Student: The target is a CheW-like domain-containing protein from Streptococcus: MALNIVVDIPATIGSIFKFKEFRNKKKFNSDEIVGTSIVVFDSLGNEHIVVIDKLAEKLSVLNTLKVFDDVEFQDLQGKVYGTSREDSTSVQLRLALTADNIRKVD

The starting nanobody, numbered sequentially, is: QVQLQESGGGLVQAGGSLRLSCKASGISLSDAFVTWYRQAPGKERELVALIFPGDTTRTVDSVKGRFTISRDNVQNTVYLEMNNLKPEDTAVYYCNARKAYDPPKYWGQGTQVTVSS

This is the structural model for those sequences.
Amino acid sequence: MALNIVVDIPATIGSIFKFKEFRNKKKFNSDEIVGTSIVVFDSLGNEHIVVIDKLAEKLSVLNTLKVFDDVEFQDLQGKVYGTSREDSTSVQLRLALTADNIRKVD
Amino acid sequence: QVQLQESGGGLVQAGGSLRLSCKASGISLSDAFVTWYRQAPGKERELVALIFPGDTTRTVDSVKGRFTISRDNVQNTVYLEMNNLKPEDTAVYYCNARKAYDPPKYWGQGTQVTVSS
Repeated sequence: MALNIVVDIPATIGSIFKFKEFRNKKKFNSDEIVGTSIVVFDSLGNEHIVVIDKLAEKLSVLNTLKVFDDVEFQDLQGKVYGTSREDSTSVQLRLALTADNIRKVD
Repeated sequence: QVQLQESGGGLVQAGGSLRLSCKASGISLSDAFVTWYRQAPGKERELVALIFPGDTTRTVDSVKGRFTISRDNVQNTVYLEMNNLKPEDTAVYYCNARKAYDPPKYWGQGTQVTVSS
């Protein structure tokens, strides 16, 4: 049975992020570009990667963004998942972030 | 009513030092993003240094090791300590502030820094 965990992202890490960079996201085991990964800092200075299922050229704001510009995401969502190593008895929880869009907050 | 006021600019010879201040009223800087920007004549405004609400700091590569940003919560002031100044640092320096959960961004009026060779 899978447990669906809803994360309140604004209450957890805030709604204003500082832009660092973006990268193309490739389809698994392929050179095909299927989306964009946005690297940002939260209010504590921690890095997060937010995946948007749109090509970078469809996100025109990216051409205007500079490092540490303020950004917000449309429909930012987080999914919690666990990771463990074969030689470990512990599970580390991770947060996968996705969004529909990004905008510069002026 | 929120106000930010920069001070501490002036004329200095290359290799010199200045400390800029950004004093705030109507907003607490203790839990805000506070950023120093500069704008040289004919150029776009560029970020220089940032202090996060969590007190993490960042500086751009062109000033790394020369400029330090800090916060004094008692004075509600953010400083930019500028050392080993170069003529290319000549610009109007502005501070701004924004809280993580509050869209409005507030700007100061700017303070001129002039570095002579």

All structures and binding outcomes here are computed predictions, with nothing measured experimentally.

For binding, is the variant with p.Arg98Lys and p.Tyr101Pro an upgrade or a downgrade?

Tutor: A large predicted downgrade, with no reliable pose. In CDR3, Arg98 forms a salt bridge with target Asp70, and Tyr101 hydrogen-bonds to the backbone of target Pro10. Lysine keeps the charge but offers fewer hydrogen bonds, while proline constrains the loop. Either could be responsible.

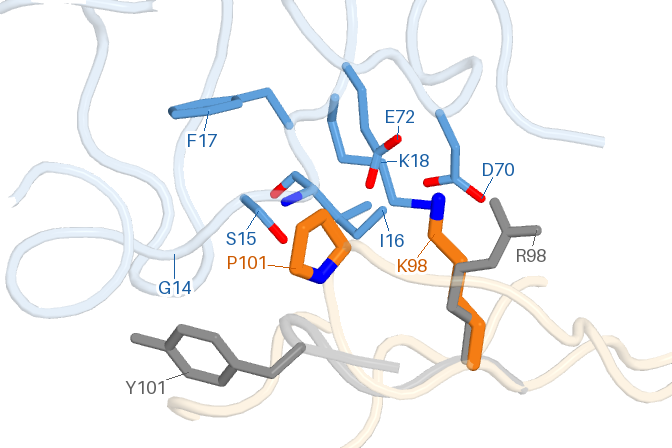
p.Arg98Lys and p.Tyr101Pro overlaid on the earlier pose near target Gly14 and Asp70, with old side chains gray, new ones orange and target residues blue. Dashes in these pictures mark polar contacts in a single prediction; the text follows the consensus of the predictions, so the two can differ.

Student: How do p.Phe52Tyr and p.Pro53Tyr affect complex formation?

Tutor: It is predicted to be strongly disfavoured, and the binder cannot be placed with confidence. In CDR2, Phe52 nestles among target Lys18, Phe41, Asp42, Ser43 and Gly45, while Pro53 touches Ser43. The tyrosines may crowd this patch.

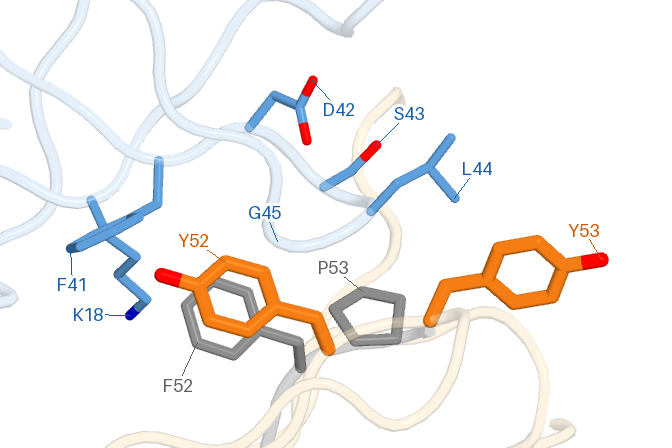
p.Phe52Tyr and p.Pro53Tyr near target Phe41 and Ser43.

Student: Claim: p.Phe33Val with p.Phe52Met makes a better binder. Agree or disagree?

Tutor: Disagree; modelled binding is far worse, without a dependable pose. Phe33 in CDR1 rests against target Ile16, Lys18 and Ser43, near Phe52. The replacements stay hydrophobic, but may not reproduce the rings' fit.

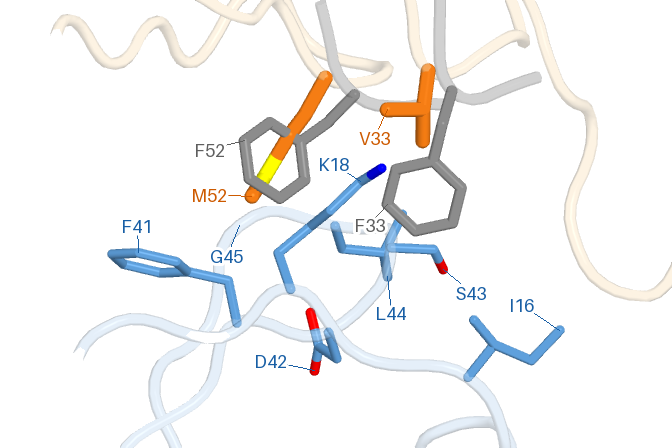
p.Phe33Val and p.Phe52Met near target Ile16, Lys18 and Phe41.

Student: Would p.Phe33Asp and p.Arg58Met strengthen the grip?

Tutor: No, predicted binding stays roughly level, so we keep the starting design as our template. Asp33 only grazes target Lys18, while Met58 in CDR2 keeps arginine's contact with target Phe68 and adds Phe41. That packing may offset the lost ring, or the ring may be dispensable.

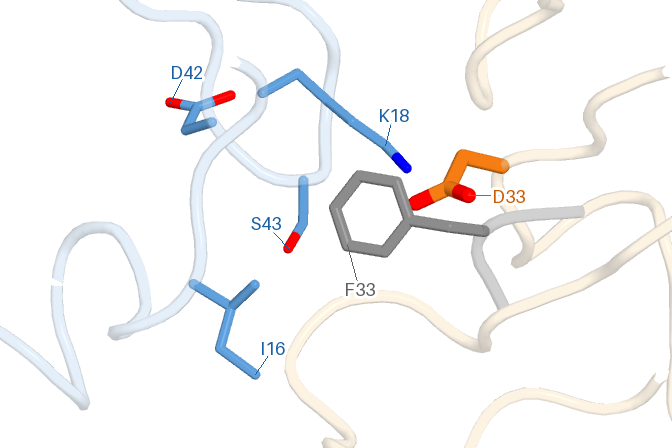
p.Phe33Asp near target Ile16, Lys18 and Ser43.

Student: What is the expected outcome of p.Gly54Ser and p.Pro103Arg?

Tutor: Likely improved, and this becomes the template. Ser54 in CDR2 keeps glycine's backbone hydrogen bond to target Ser43, adding packing against Leu44 and a bond to its backbone. In CDR3, proline hardly reaches target Val105, whereas the new arginine forms a salt bridge with target Glu72, despite the target's own Arg103 nearby. Either mutation could explain the gain.

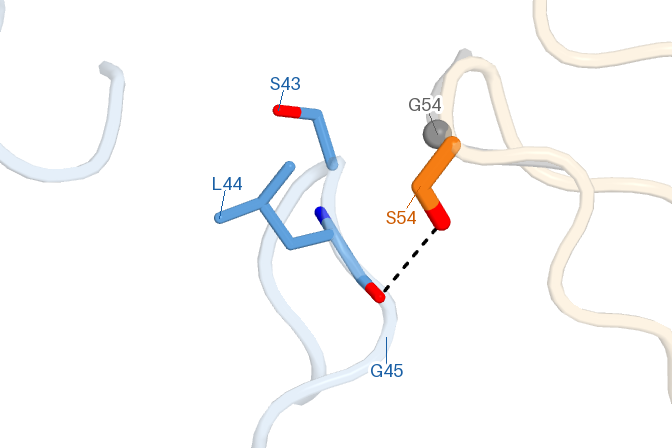
p.Gly54Ser beside target Ser43, Leu44 and Gly45.

Student: Are p.Pro53Val, p.Arg98Asn and p.Lys105Leu together an upgrade or a downgrade?

Tutor: A predicted downgrade. Arg98 and Lys105, both in CDR3, lose their salt bridges to target Asp70. Asn98 still hydrogen-bonds to it and Leu105 packs against it, but neither complements its charge. Val53 gains a backbone hydrogen bond with target Ser43, apparently too little compensation.

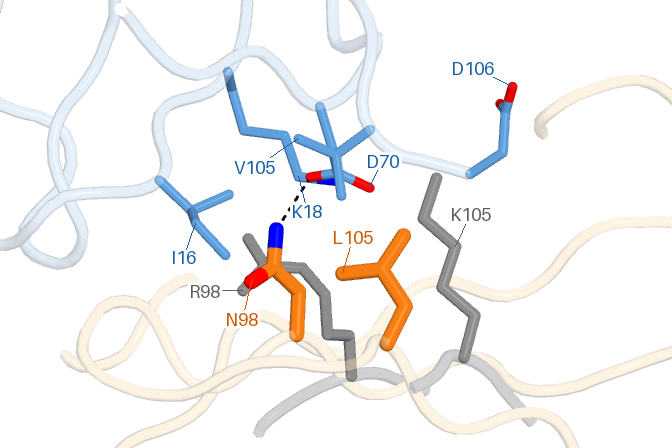
p.Arg98Asn and p.Lys105Leu near target Asp70 and Val105.

Student: Predict complex formation with p.Phe33Leu, p.Phe52Tyr and p.Thr56Ser.

Tutor: It is predicted to be disfavoured. Leu33 keeps target Lys18 but loses Ser43, and Tyr52 trades target Phe41 and Asp42 for Leu44. In CDR2, Ser56 loses threonine's hydrogen bond to the target's Leu44 backbone, and Ser54 loses its own too. The loop seems less well seated.

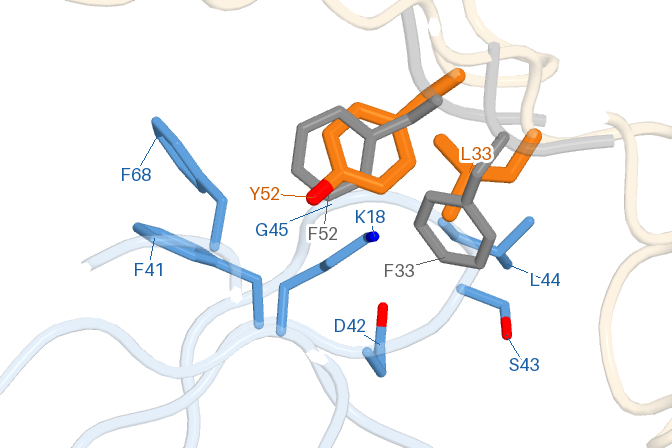
p.Phe33Leu and p.Phe52Tyr near target Lys18, Phe41 and Leu44.

Student: Claim: p.Ser54Tyr with p.Arg98Gly beats the template. Do you agree?

Tutor: No, it is predicted to bind far worse. Tyr54 still touches target Leu44 but loses serine's hydrogen bonds to the Ser43 and Leu44 backbone. Gly98 has no side chain to reach target Asp70 or Ile16. Both loops lose polar anchors, which plausibly explains the drop.

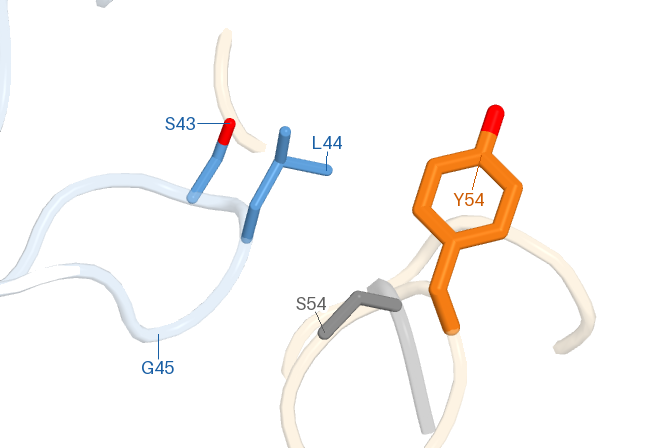
p.Ser54Tyr beside target Ser43 and Leu44.

Student: Would p.Phe52Asp, p.Arg103Ser and p.Lys105Tyr tighten the hold?

Tutor: No, the modelled hold weakens sharply, leaving no trustworthy pose. Aspartate replaces a packed ring with negative charge near target Asp42, while the other mutations remove positive partners of target Glu72 and Asp70. Their effects cannot be separated.

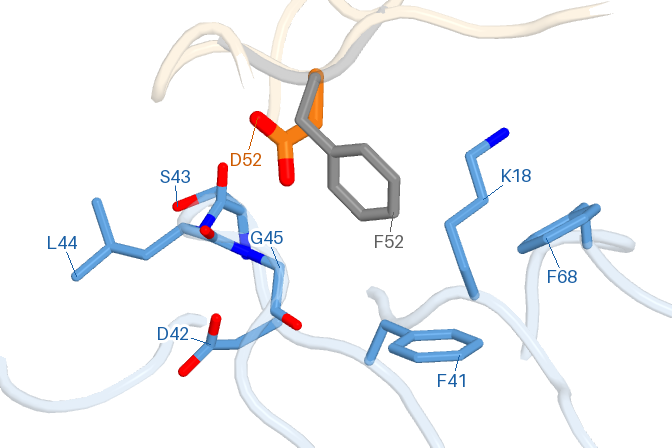
p.Phe52Asp overlaid on the earlier pose near target Phe41 and Asp42.

Student: What should I expect from p.Phe33Tyr, p.Phe52Trp and p.Tyr101Met?

Tutor: Binding is likely much impaired, and the pose is uncertain. Tyr101 only brushes the target in this template, so I suspect the enlarged rings more. There may be too little room for them around target Ser43.

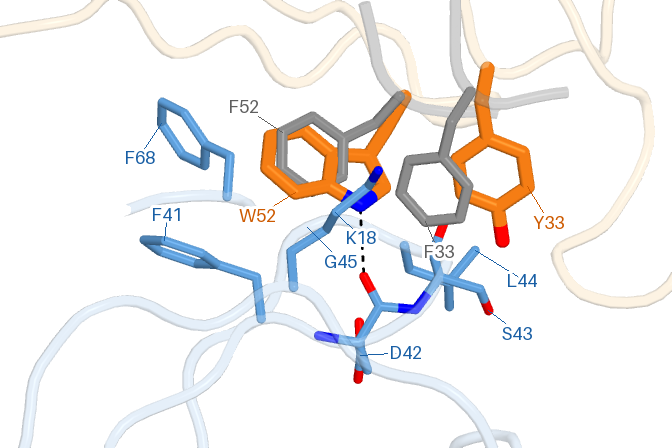
p.Phe33Tyr and p.Phe52Trp near target Lys18, Phe41 and Ser43.

Student: Is p.Pro53Leu with p.Ser54Gly an upgrade or a downgrade?

Tutor: Neither; the prediction is a sideways move, and the template stays. Leu53 keeps proline's packing on target Ser43 and adds a backbone hydrogen bond, fitting for a residue that, unlike proline, has an amide hydrogen. Gly54 gives up serine's bonds to target Ser43 and Leu44, and Lys105 loses its salt bridge. Gains and losses may cancel.

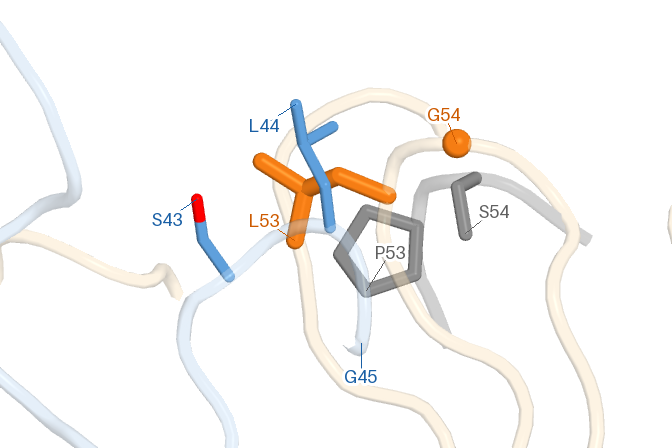
p.Pro53Leu and p.Ser54Gly beside target Ser43 and Leu44.

Student: How does complex formation fare with p.Leu50Phe and p.Arg98Tyr?

Tutor: It is predicted to be heavily disfavoured, with no convincing placement. Leu50 in CDR2 lies against target Lys18 and Phe68, where a rigid ring may fit poorly. Tyrosine also cannot replace arginine's salt bridge to target Asp70.

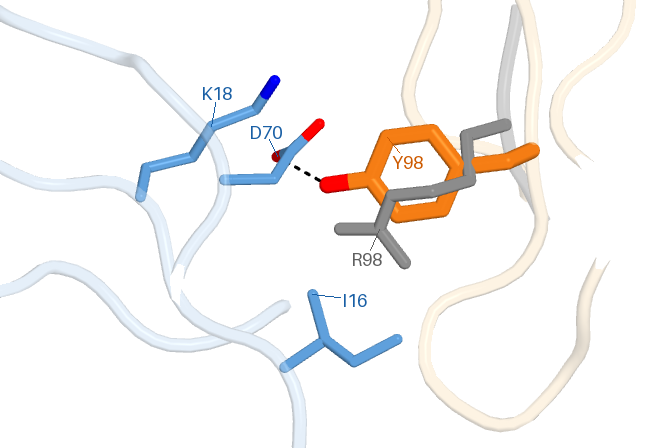
p.Arg98Tyr near target Ile16, Lys18 and Asp70.

Student: Claim: p.Val34Thr, p.Pro53Leu and p.Tyr101Asn improve on the template. Agree or disagree?

Tutor: Agree; predicted binding is better, making this the template. Where tyrosine made only glancing contact, Asn101 packs against target Gly14 and hydrogen-bonds to Ser15 and the Ile16 backbone. A small amide suits such an exposed loop. Leu53 again bonds to target Ser43, while position 34 in CDR1 stays out of steady contact. Asn101 is a plausible contributor, but is not tested alone.

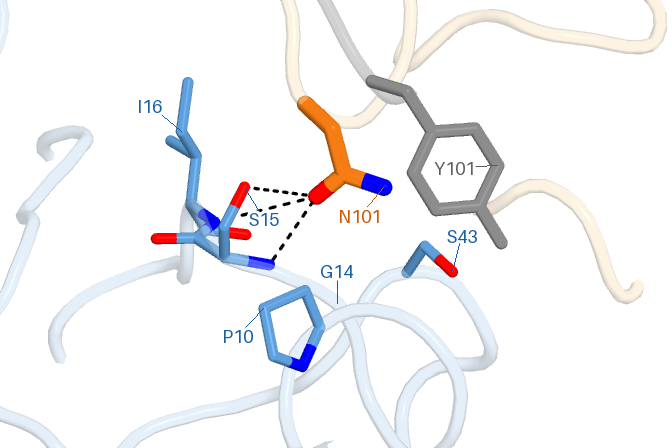
p.Tyr101Asn near target Gly14, Ser15 and Ile16.

Student: Would p.Phe33Ile and p.Lys105Asp strengthen the grip?

Tutor: Yes, predicted binding strengthens, and both mutations enter the template. Ile33 touches target Lys18 and Ser43 just as phenylalanine does. Asp105 gives up lysine's salt bridge to target Asp70 and makes no lasting contact. The contacts don't explain the gain, though they suggest that bridge is expendable while Arg98 keeps its own.

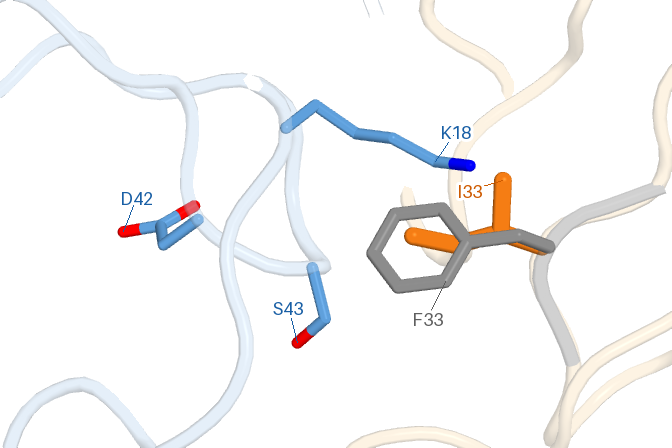
p.Phe33Ile near target Lys18 and Ser43.

Student: What is the expected outcome of p.Leu50His and p.Ser54Thr?

Tutor: Likely far weaker than the template. His50 keeps leucine's contact with target Phe68 and adds Lys18, while Thr54 preserves serine's interactions with target Leu44. Asn101 loses its bond to the target's Ile16 backbone, but these small shifts hardly account for so large a drop.

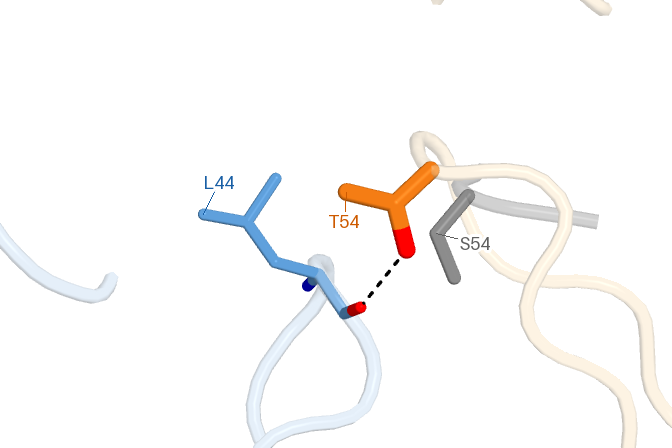
p.Ser54Thr beside target Leu44.

Student: Is p.Phe52Ile with p.Ala100Ser an upgrade or a downgrade?

Tutor: A steep predicted downgrade, with no credible pose. Ala100 in CDR3 only skims target Ser43, so suspicion falls on position 52. Branched isoleucine may be unable to copy the flat ring's packing across target Phe41, Ser43, Leu44 and Gly45.

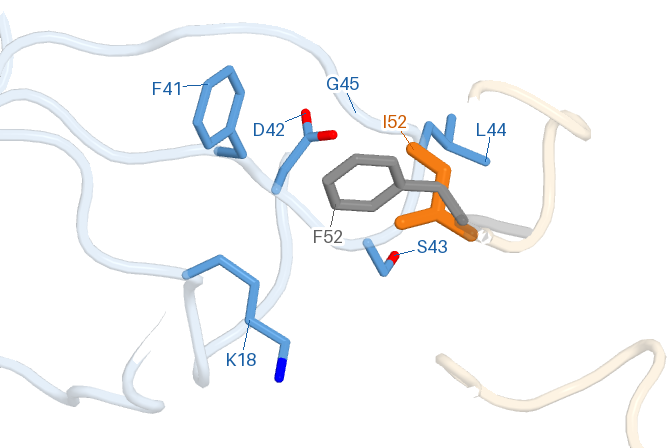
p.Phe52Ile overlaid on the earlier pose near target Phe41, Ser43 and Gly45.

Student: Predict complex formation with p.Leu50Phe and p.Ser54Thr.

Tutor: It is predicted to be strongly disfavoured. Phe50 adds target Lys18 to leucine's Phe68 contact, and Thr54 keeps serine's hold on target Leu44. Elsewhere, Ile33 stops packing against target Lys18, and Arg98 against target Asp70. The ring may disturb its neighbours, but threonine appears in both this variant and the His50 one, so it could share the blame.

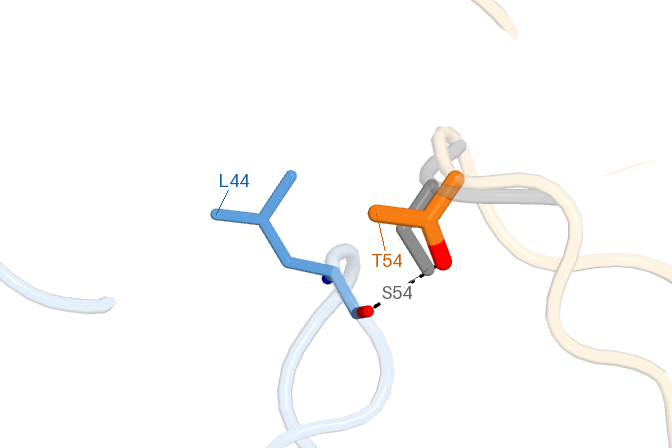
p.Ser54Thr next to target Leu44.

Student: Claim: p.Ile33Phe, p.Leu50Lys and p.Leu53Ile make a better binder. Agree or disagree?

Tutor: Disagree; computed binding is far worse, and no pose is reliable. Lys50 would put positive charge by target Phe68 and near Lys18, while Ile53 adds branching close to the backbone that bonds to target Ser43. Phe33 is tolerated in earlier templates, making it a weaker suspect.

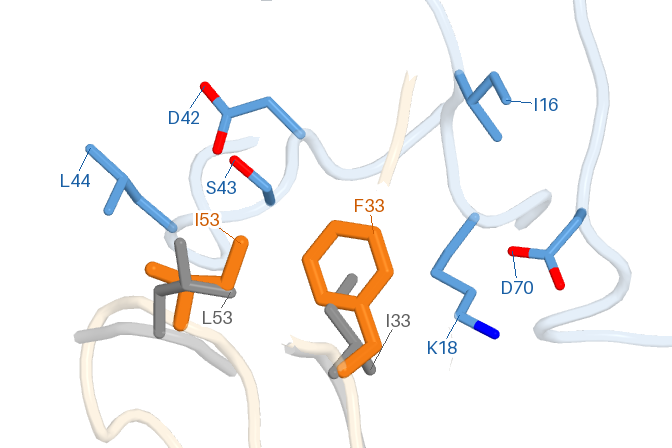
p.Ile33Phe and p.Leu53Ile overlaid on the earlier pose near target Lys18 and Ser43.

Student: Which design comes out best overall?

Tutor: The template carrying p.Phe33Ile, p.Val34Thr, p.Pro53Leu, p.Gly54Ser, p.Tyr101Asn, p.Pro103Arg and p.Lys105Asp. It has a confidently modelled interface and is predicted to bind far better than the start: QVQLQESGGGLVQAGGSLRLSCKASGISLSDAITTWYRQAPGKERELVALIFLSDTTRTVDSVKGRFTISRDNVQNTVYLEMNNLKPEDTAVYYCNARKANDRPDYWGQGTQVTVSS

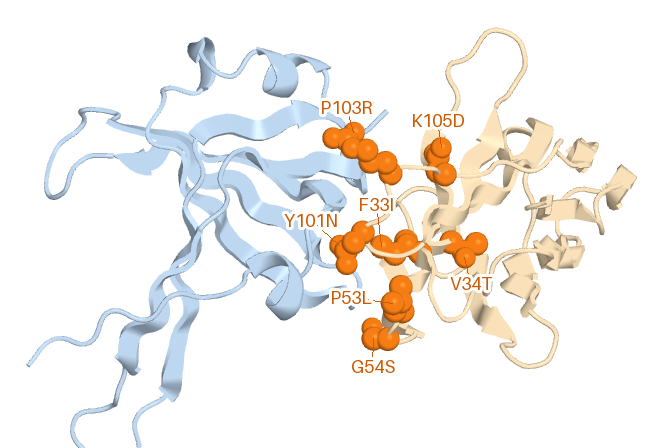
The whole final complex, with the target pale blue, the binder pale orange and side chains that differ from the start as orange spheres.

Student: So what does this target want from a binder?

Tutor: The predictions favour a CDR2 fitted closely to target residues 41 to 45: phenylalanine at 52 for packing, leucine at 53 for a backbone bond to Ser43, and a small serine at 54 to bond with Leu44. Binder Leu47, Leu50 and Arg58 cover target Phe68, while framework Glu44 pairs with target Lys66. In CDR1, isoleucine suits position 33, though no specific side chain looks essential there.

In CDR3, they favour arginines at 98 and 103, facing target Asp70 and Glu72, and asparagine at 101 for the backbone of target Ser15 and Ile16. Position 105 need not be positive.

They argue against replacing binder Leu50, Phe52 or Arg98, or enlarging Ser54, since every variant doing so fares worse. Because the mutations always come in combinations, each of these preferences remains an inference.